# Mutations in a minibinder against a Bacillaceae endospore appendage protein

The target is an endospore appendages core domain-containing protein from Bacillaceae.

Target sequence: MCGSQGSNLDCCCCPNRVVFQEKICGNLTGPLPVSGTTSFVAWVAPAVNDYFQGTFEIFNAGPAGTISAEVIDTSGTIFPIVATPGNSISVSVNNPASLTIISVPLGTSGTFCINLYKSIFA

Starting binder sequence: SIEAYIAAIAQLLEAPYEEAERGVRAWKSGEYREALRFYEKQLRRLEGDPQKAAFLRQRIEHLRKKIAAQ

In silico complex, binder last:
């Protein structure tokens, strides 16, 4: 409860904005696409999208070939991620809308990890 | 590299590498109308594949927004 008495106070009961972090990780095992060809959508934002930022990591465990993915933000900007064997590539994106895995070669494995941030009233 | 990403797009869409290269490089350089023409051509060819068509429709919609904002 707000304890202020005067209407001349700006706000003594303003709800605090709390940044909530979510982490989502998954395994990637080639081949992607498979015969008949589909992309793999690793994450899609909900219709009411409170996520103001995300960091998207692809790790390529090798042994060969590249893992390709993309993040799209709510304005339609595409952020490609290309991870070479043994390496991680990360991108931080404002207002992210999706992470899609475009290619994982046959015999290649890896992981994706997503850190999402949203602001909620506590 | 951009070349690996281009190859991945070409493989996903079952398109010739050179066509995917032109489309992706056009997008990278801000030539969104040329990039859009590539994806629209692929959608006409792939309308019978629901998952690839969905991918292409999303990409086309995003590109149209970019063009409108220019």

All complexes here are computed models, and the binding outcomes drawn from them are predictions rather than measurements.

## Y5H/H62D

Is the Y5H/H62D variant predicted to lose affinity against the starting design, our baseline?

Result: Yes, by a wide margin. In the baseline, Tyr5 on binder helix 1 hydrogen-bonds to target Glu70 and rests against Pro80, while His62 on helix 4 meets target Ile72 and Gly76. The variant cannot be placed reliably. Histidine may be too short to replace tyrosine, and aspartate may suit a nonpolar patch poorly, but their effects cannot be separated.

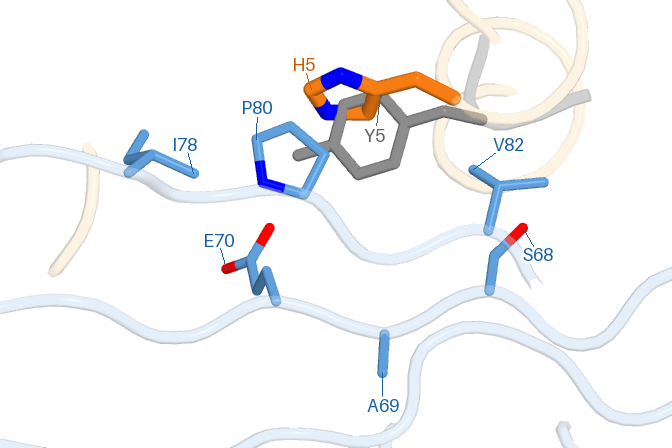
Y5H, with the variant laid onto the baseline's pose: the old side chain is gray, the new one orange, and target residues, including Glu70 and Pro80, blue. Dashes in these pictures mark polar contacts in a single prediction; the text goes by what most predictions agree on, which may be fewer bonds.

## W27K

With W27K, would the binder be expected to hold the target more firmly?

Result: No, far less firmly. Trp27 on binder helix 2 covers target Ile78 and Pro80, and with lysine no convincing complex forms. A flexible, charged chain is probably a poor substitute for a broad ring on this hydrophobic surface.

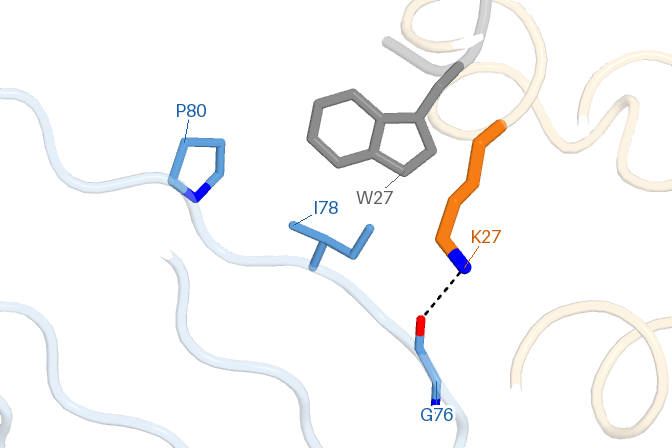
W27K beside target Gly76, Ile78 and Pro80.

## A4E

Does A4E make the modelled binder stick better?

Result: No, predicted binding stays roughly where it was, so we keep the baseline. Ala4 on binder helix 1 only grazes target Thr66, Ser68 and Val82. Glutamate reaches Val82 more fully, but a charged side chain presumably earns little against valine.

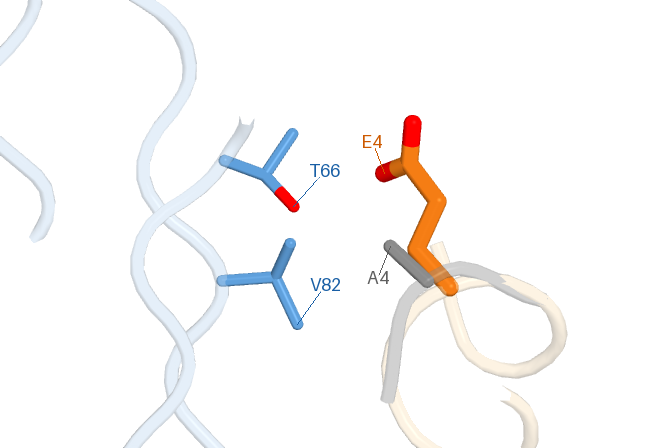
A4E near target Thr66 and Val82.

## A8V

What is the predicted binding outcome of A8V?

Result: A large reduction. Ala8 on binder helix 1 lightly touches target Ser68, Ile102 and Ser103, and the valine variant has no dependable placement. Light contact need not mean spare room: the branched side chain may wedge the surfaces apart.

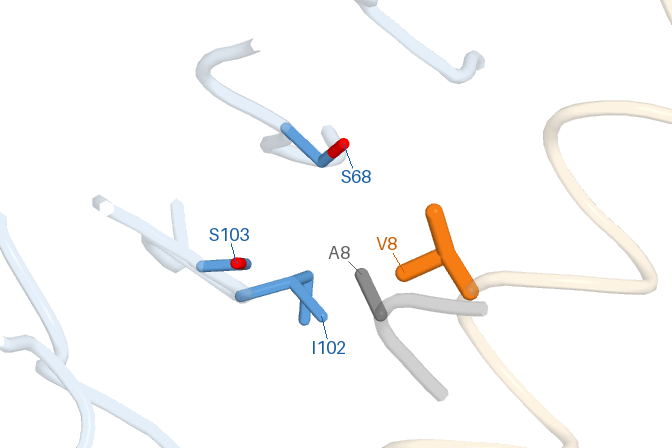
A8V with target Ser68, Ile102 and Ser103.

## K28F

Does the K28F variant lose predicted affinity?

Result: No, it gains affinity in the model and becomes the baseline. Lys28 on binder helix 2 has no lasting target contact, whereas phenylalanine lies against target Ile78 and Pro80. Burying these nonpolar strand residues plausibly explains the gain.

Other contacts shift as well. Binder Ala4 now meets target Val82, while binder Leu12, Trp27 and Arg59 release target Pro33, Pro80 and Ile78, respectively.

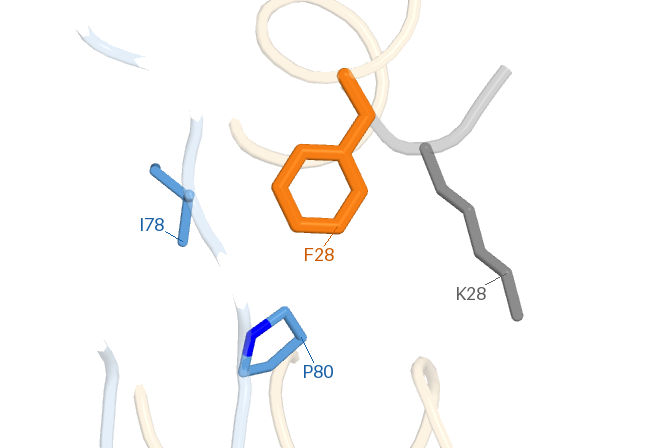
K28F beside target Ile78 and Pro80.

## L12W

Would L12W give the binder a firmer predicted hold?

Result: No, a weaker one. Leu12 on binder helix 1 sits against target Thr38. Tryptophan meets target Pro33 instead, and binder Lys52 also loses Thr38. The bulky ring may disturb the fit against this loop.

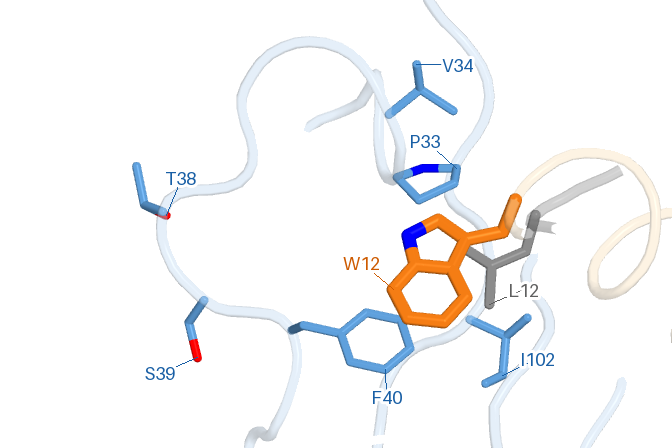
L12W among target Pro33, Thr38, Phe40 and Ile102.

## Y5W

What do you think: is Y5W predicted to make the binder stick better?

Result: No, it does about as well, and the baseline keeps Tyr5. Tryptophan exchanges the hydrogen bond to target Glu70 for packing against Glu70, Ile78 and Pro80. Binder Ala8 and Leu12 pick up target Ile102 and Ser39, respectively, while binder Ala4 leaves target Val82. Broader packing seems to offset the lost bond.

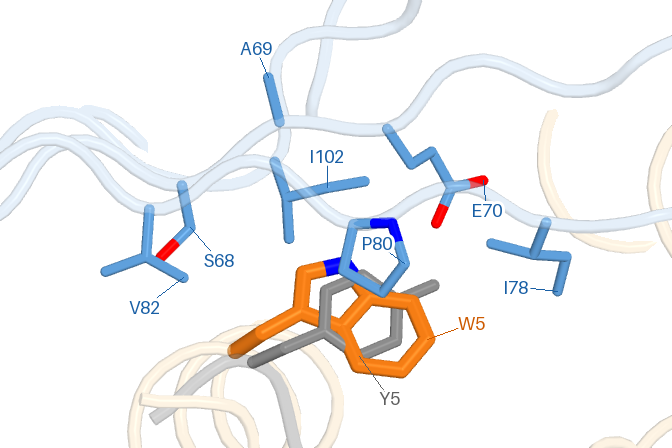
Y5W with target Glu70, Ile78 and Pro80.

## F28H/K66E

How does F28H/K66E affect computed binding?

Result: It falls sharply. Binder Phe28 covers target Ile78 and Pro80, and Lys66 on helix 4 touches target Gly76 and hydrogen-bonds to the Ser75 backbone. The variant yields no trustworthy complex. Histidine is more polar than phenylalanine, and glutamate cannot donate a hydrogen bond as lysine does, so either mutation could be responsible.

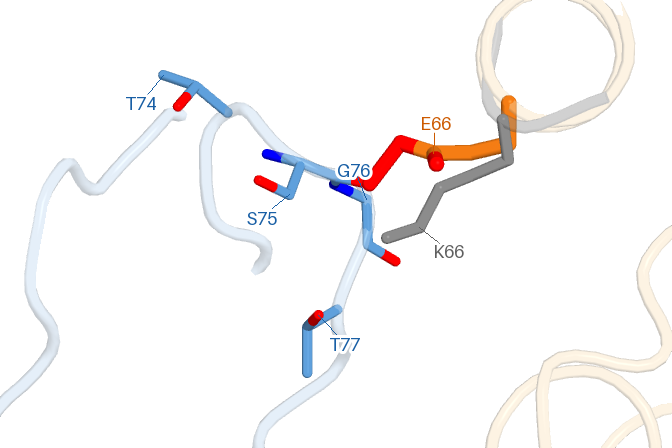
K66E near target Ser75, Gly76 and Thr77.

## H62I

Is the H62I variant expected to lose affinity?

Result: No, predicted affinity rises greatly, and this is our new baseline. Binder His62 now contacts only target Ile72, whereas isoleucine reaches both Ile72 and Gly76. Binder Leu12 also regains target Pro33. The contact change is modest, so the benefit may come from matching a nonpolar side chain to a nonpolar patch.

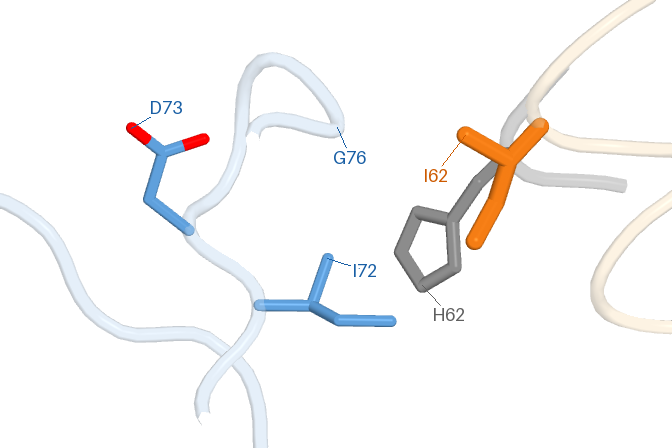
H62I beside target Ile72, Asp73 and Gly76.

## L12F/W27R

With L12F/W27R, would the modelled binder hold on more firmly?

Result: No, much less firmly. Binder Leu12 nestles against target Pro33 and Thr38, while binder Trp27 contacts target Ile78 and hydrogen-bonds to the Gly76 backbone. The variant's position on the target is uncertain. The loss echoes both L12W and W27K, though we cannot apportion it.

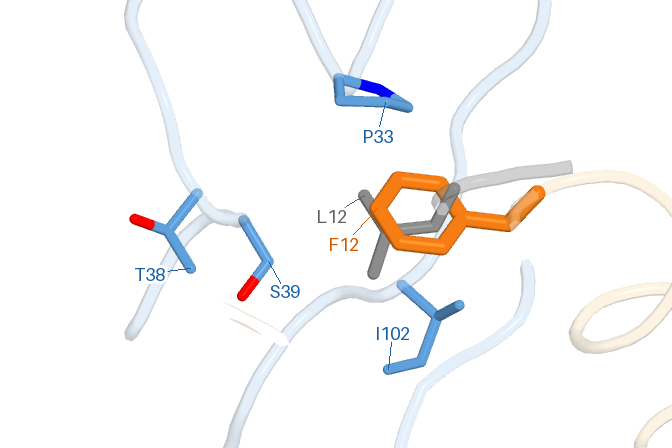
L12F with target Pro33, Thr38, Ser39 and Ile102.

## I9E

Does I9E improve predicted binding?

Result: No, it makes it far worse. Ile9 on binder helix 1 presses against target Ile102. Glutamate finds no steady partner, and binder Phe55 loses Ile102 too, suggesting that the charge disrupts a small hydrophobic cluster.

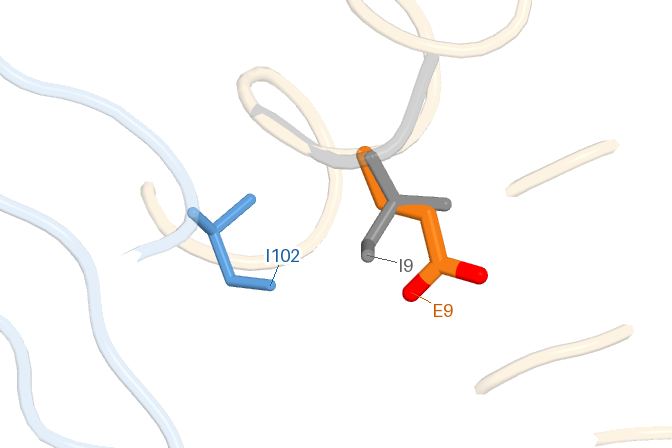
I9E near target Ile102.

## L12D

What binding outcome is predicted for L12D?

Result: A steep reduction. Binder Leu12 fits against target Pro33 and Thr38, but aspartate merely brushes them and Ser39. Binder Ile62 also loses target Ile72 and Gly76, so a short, charged residue here may unsettle the wider interface.

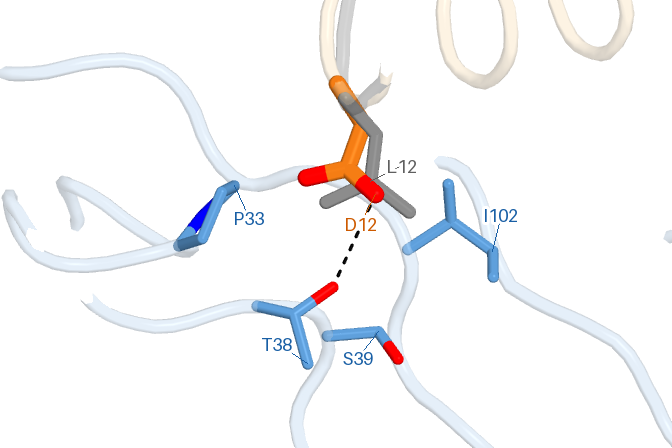
L12D beside target Pro33, Thr38, Ser39 and Ile102.

## I2M/E61R

Does the I2M/E61R variant lose computed affinity?

Result: No, it gains in the prediction, and both mutations enter the baseline. Ile2 on binder helix 1 skims target Pro80, but methionine makes no persistent target contact, nor does either residue at position 61 on helix 4.

Elsewhere, binder Ala8 gains target Ile102, and binder Gln51 moves its hydrogen bond from the target backbone at Thr37 to Thr38. Binder Ala4 loses target Val82, and binder Trp27 its bond to target Gly76. These shifts do not clearly explain the gain, and neither mutation can be credited alone.

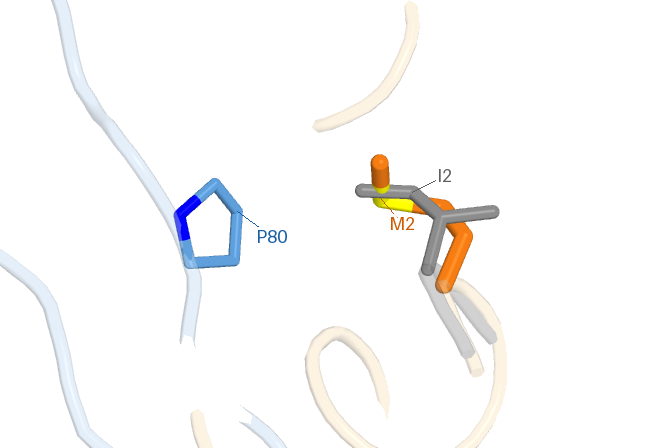
I2M near target Pro80.

## Y5Q

Would Y5Q be expected to tighten the binder's hold?

Result: No, the predicted hold is far looser. Without binder Tyr5, which bonds to target Glu70 and leans on Pro80, no reliable complex emerges. Glutamine can form hydrogen bonds, and tryptophan manages here without one, so the large ring is probably what matters most.

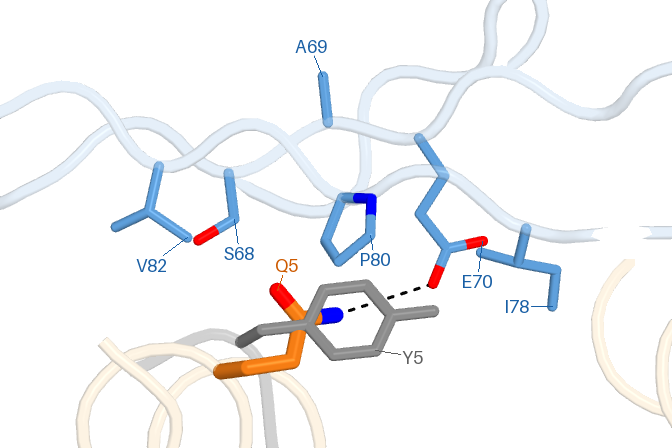
Y5Q with target Glu70, Ile78 and Pro80.

## F28V

In your view, does F28V make the modelled binder stick better?

Result: No, predicted binding is much worse. Valine fails to maintain binder Phe28's contacts with target Ile78 and Pro80, and binder Gln51 loses its hydrogen bond to target Thr38. This position appears to need reach as well as hydrophobicity.

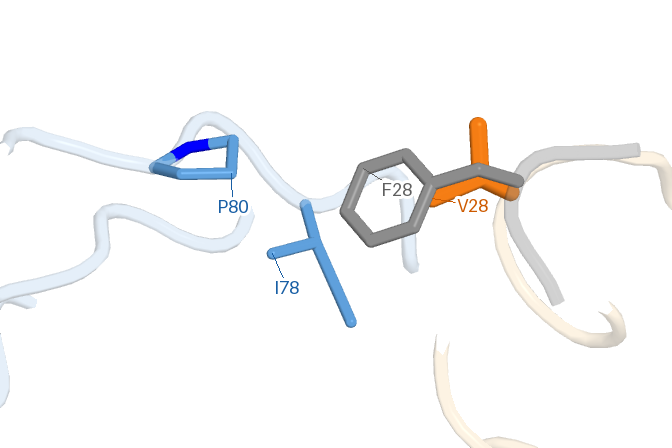
F28V beside target Ile78 and Pro80.

## A4K/F28L

What happens to predicted binding with A4K/F28L?

Result: It declines. Binder Lys4 reaches target Thr66, which alanine only grazes, and binder Leu28 retains target Ile78 and Pro80. Binder Trp27 regains its bond to the target Gly76 backbone, and binder Gln51 meets target Thr37. These contacts do not explain the decline. Leucine may cover the patch less fully than phenylalanine, but Lys4 could also be the cause.

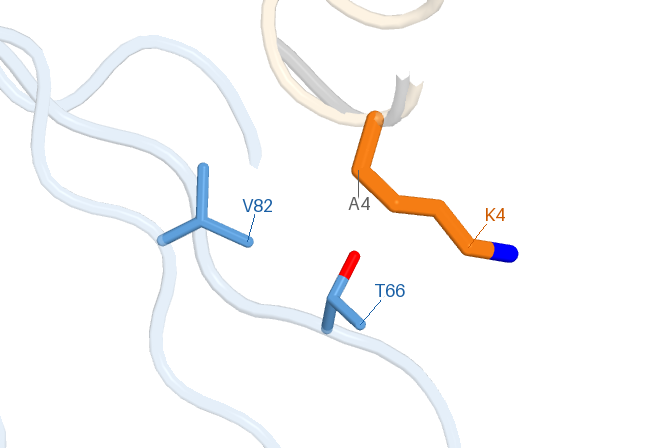
A4K near target Thr66 and Val82.

## Q51I

Is the Q51I variant predicted to lose affinity?

Result: No, modelled affinity is preserved, and the baseline stands. Gln51 on binder helix 4 touches target Thr38 and hydrogen-bonds to its backbone. Isoleucine instead lies against both Thr37 and Thr38, apparently an even trade.

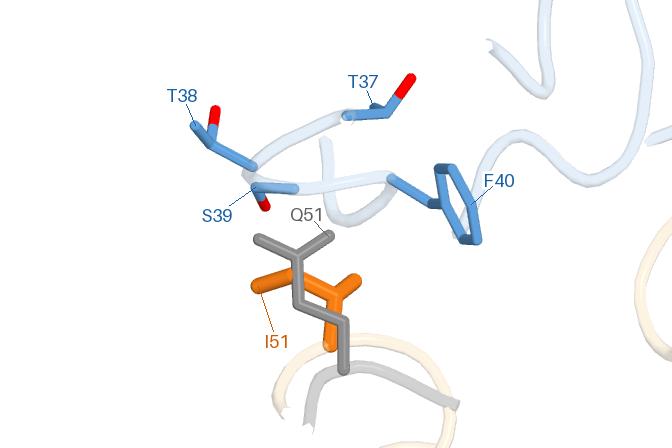
Q51I with target Thr37, Thr38, Ser39 and Phe40.

## What does this target want from a binder?

The best design overall carries I2M/K28F/E61R/H62I. Its interface is modelled with confidence, and its predicted binding is far better than the starting design's.

Final binder sequence: SMEAYIAAIAQLLEAPYEEAERGVRAWFSGEYREALRFYEKQLRRLEGDPQKAAFLRQRIRILRKKIAAQ

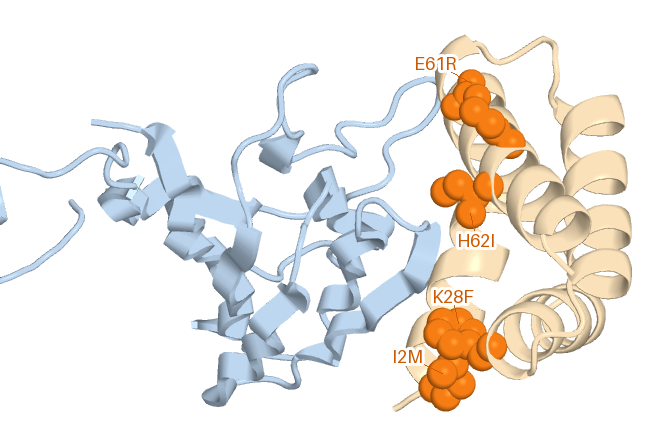
The whole final complex, with the target pale blue, the binder pale orange and the side chains that differ from the start as orange spheres.

The predictions favor nonpolar coverage of the target's strand residues. Around target Ile78 and Pro80, they prefer large aromatics on the binder: tyrosine or tryptophan at position 5, tryptophan at 27 and phenylalanine at 28. They also favor binder Ile62 against target Ile72, binder Ile9 and a small Ala8 against target Ile102, and a medium-sized binder Leu12 against target Pro33 and Phe40.

Binder Tyr5 and Arg59 give target Glu70 a hydrogen bond and a salt bridge, and binder Lys66 touches target Gly76, though no variant isolates Arg59 or Lys66. The binder tolerates glutamate at position 4 and isoleucine at 51.

The models argue against charge at binder positions 9, 12 and 27, extra bulk at 8 and 12, and smaller side chains at 5 and 28.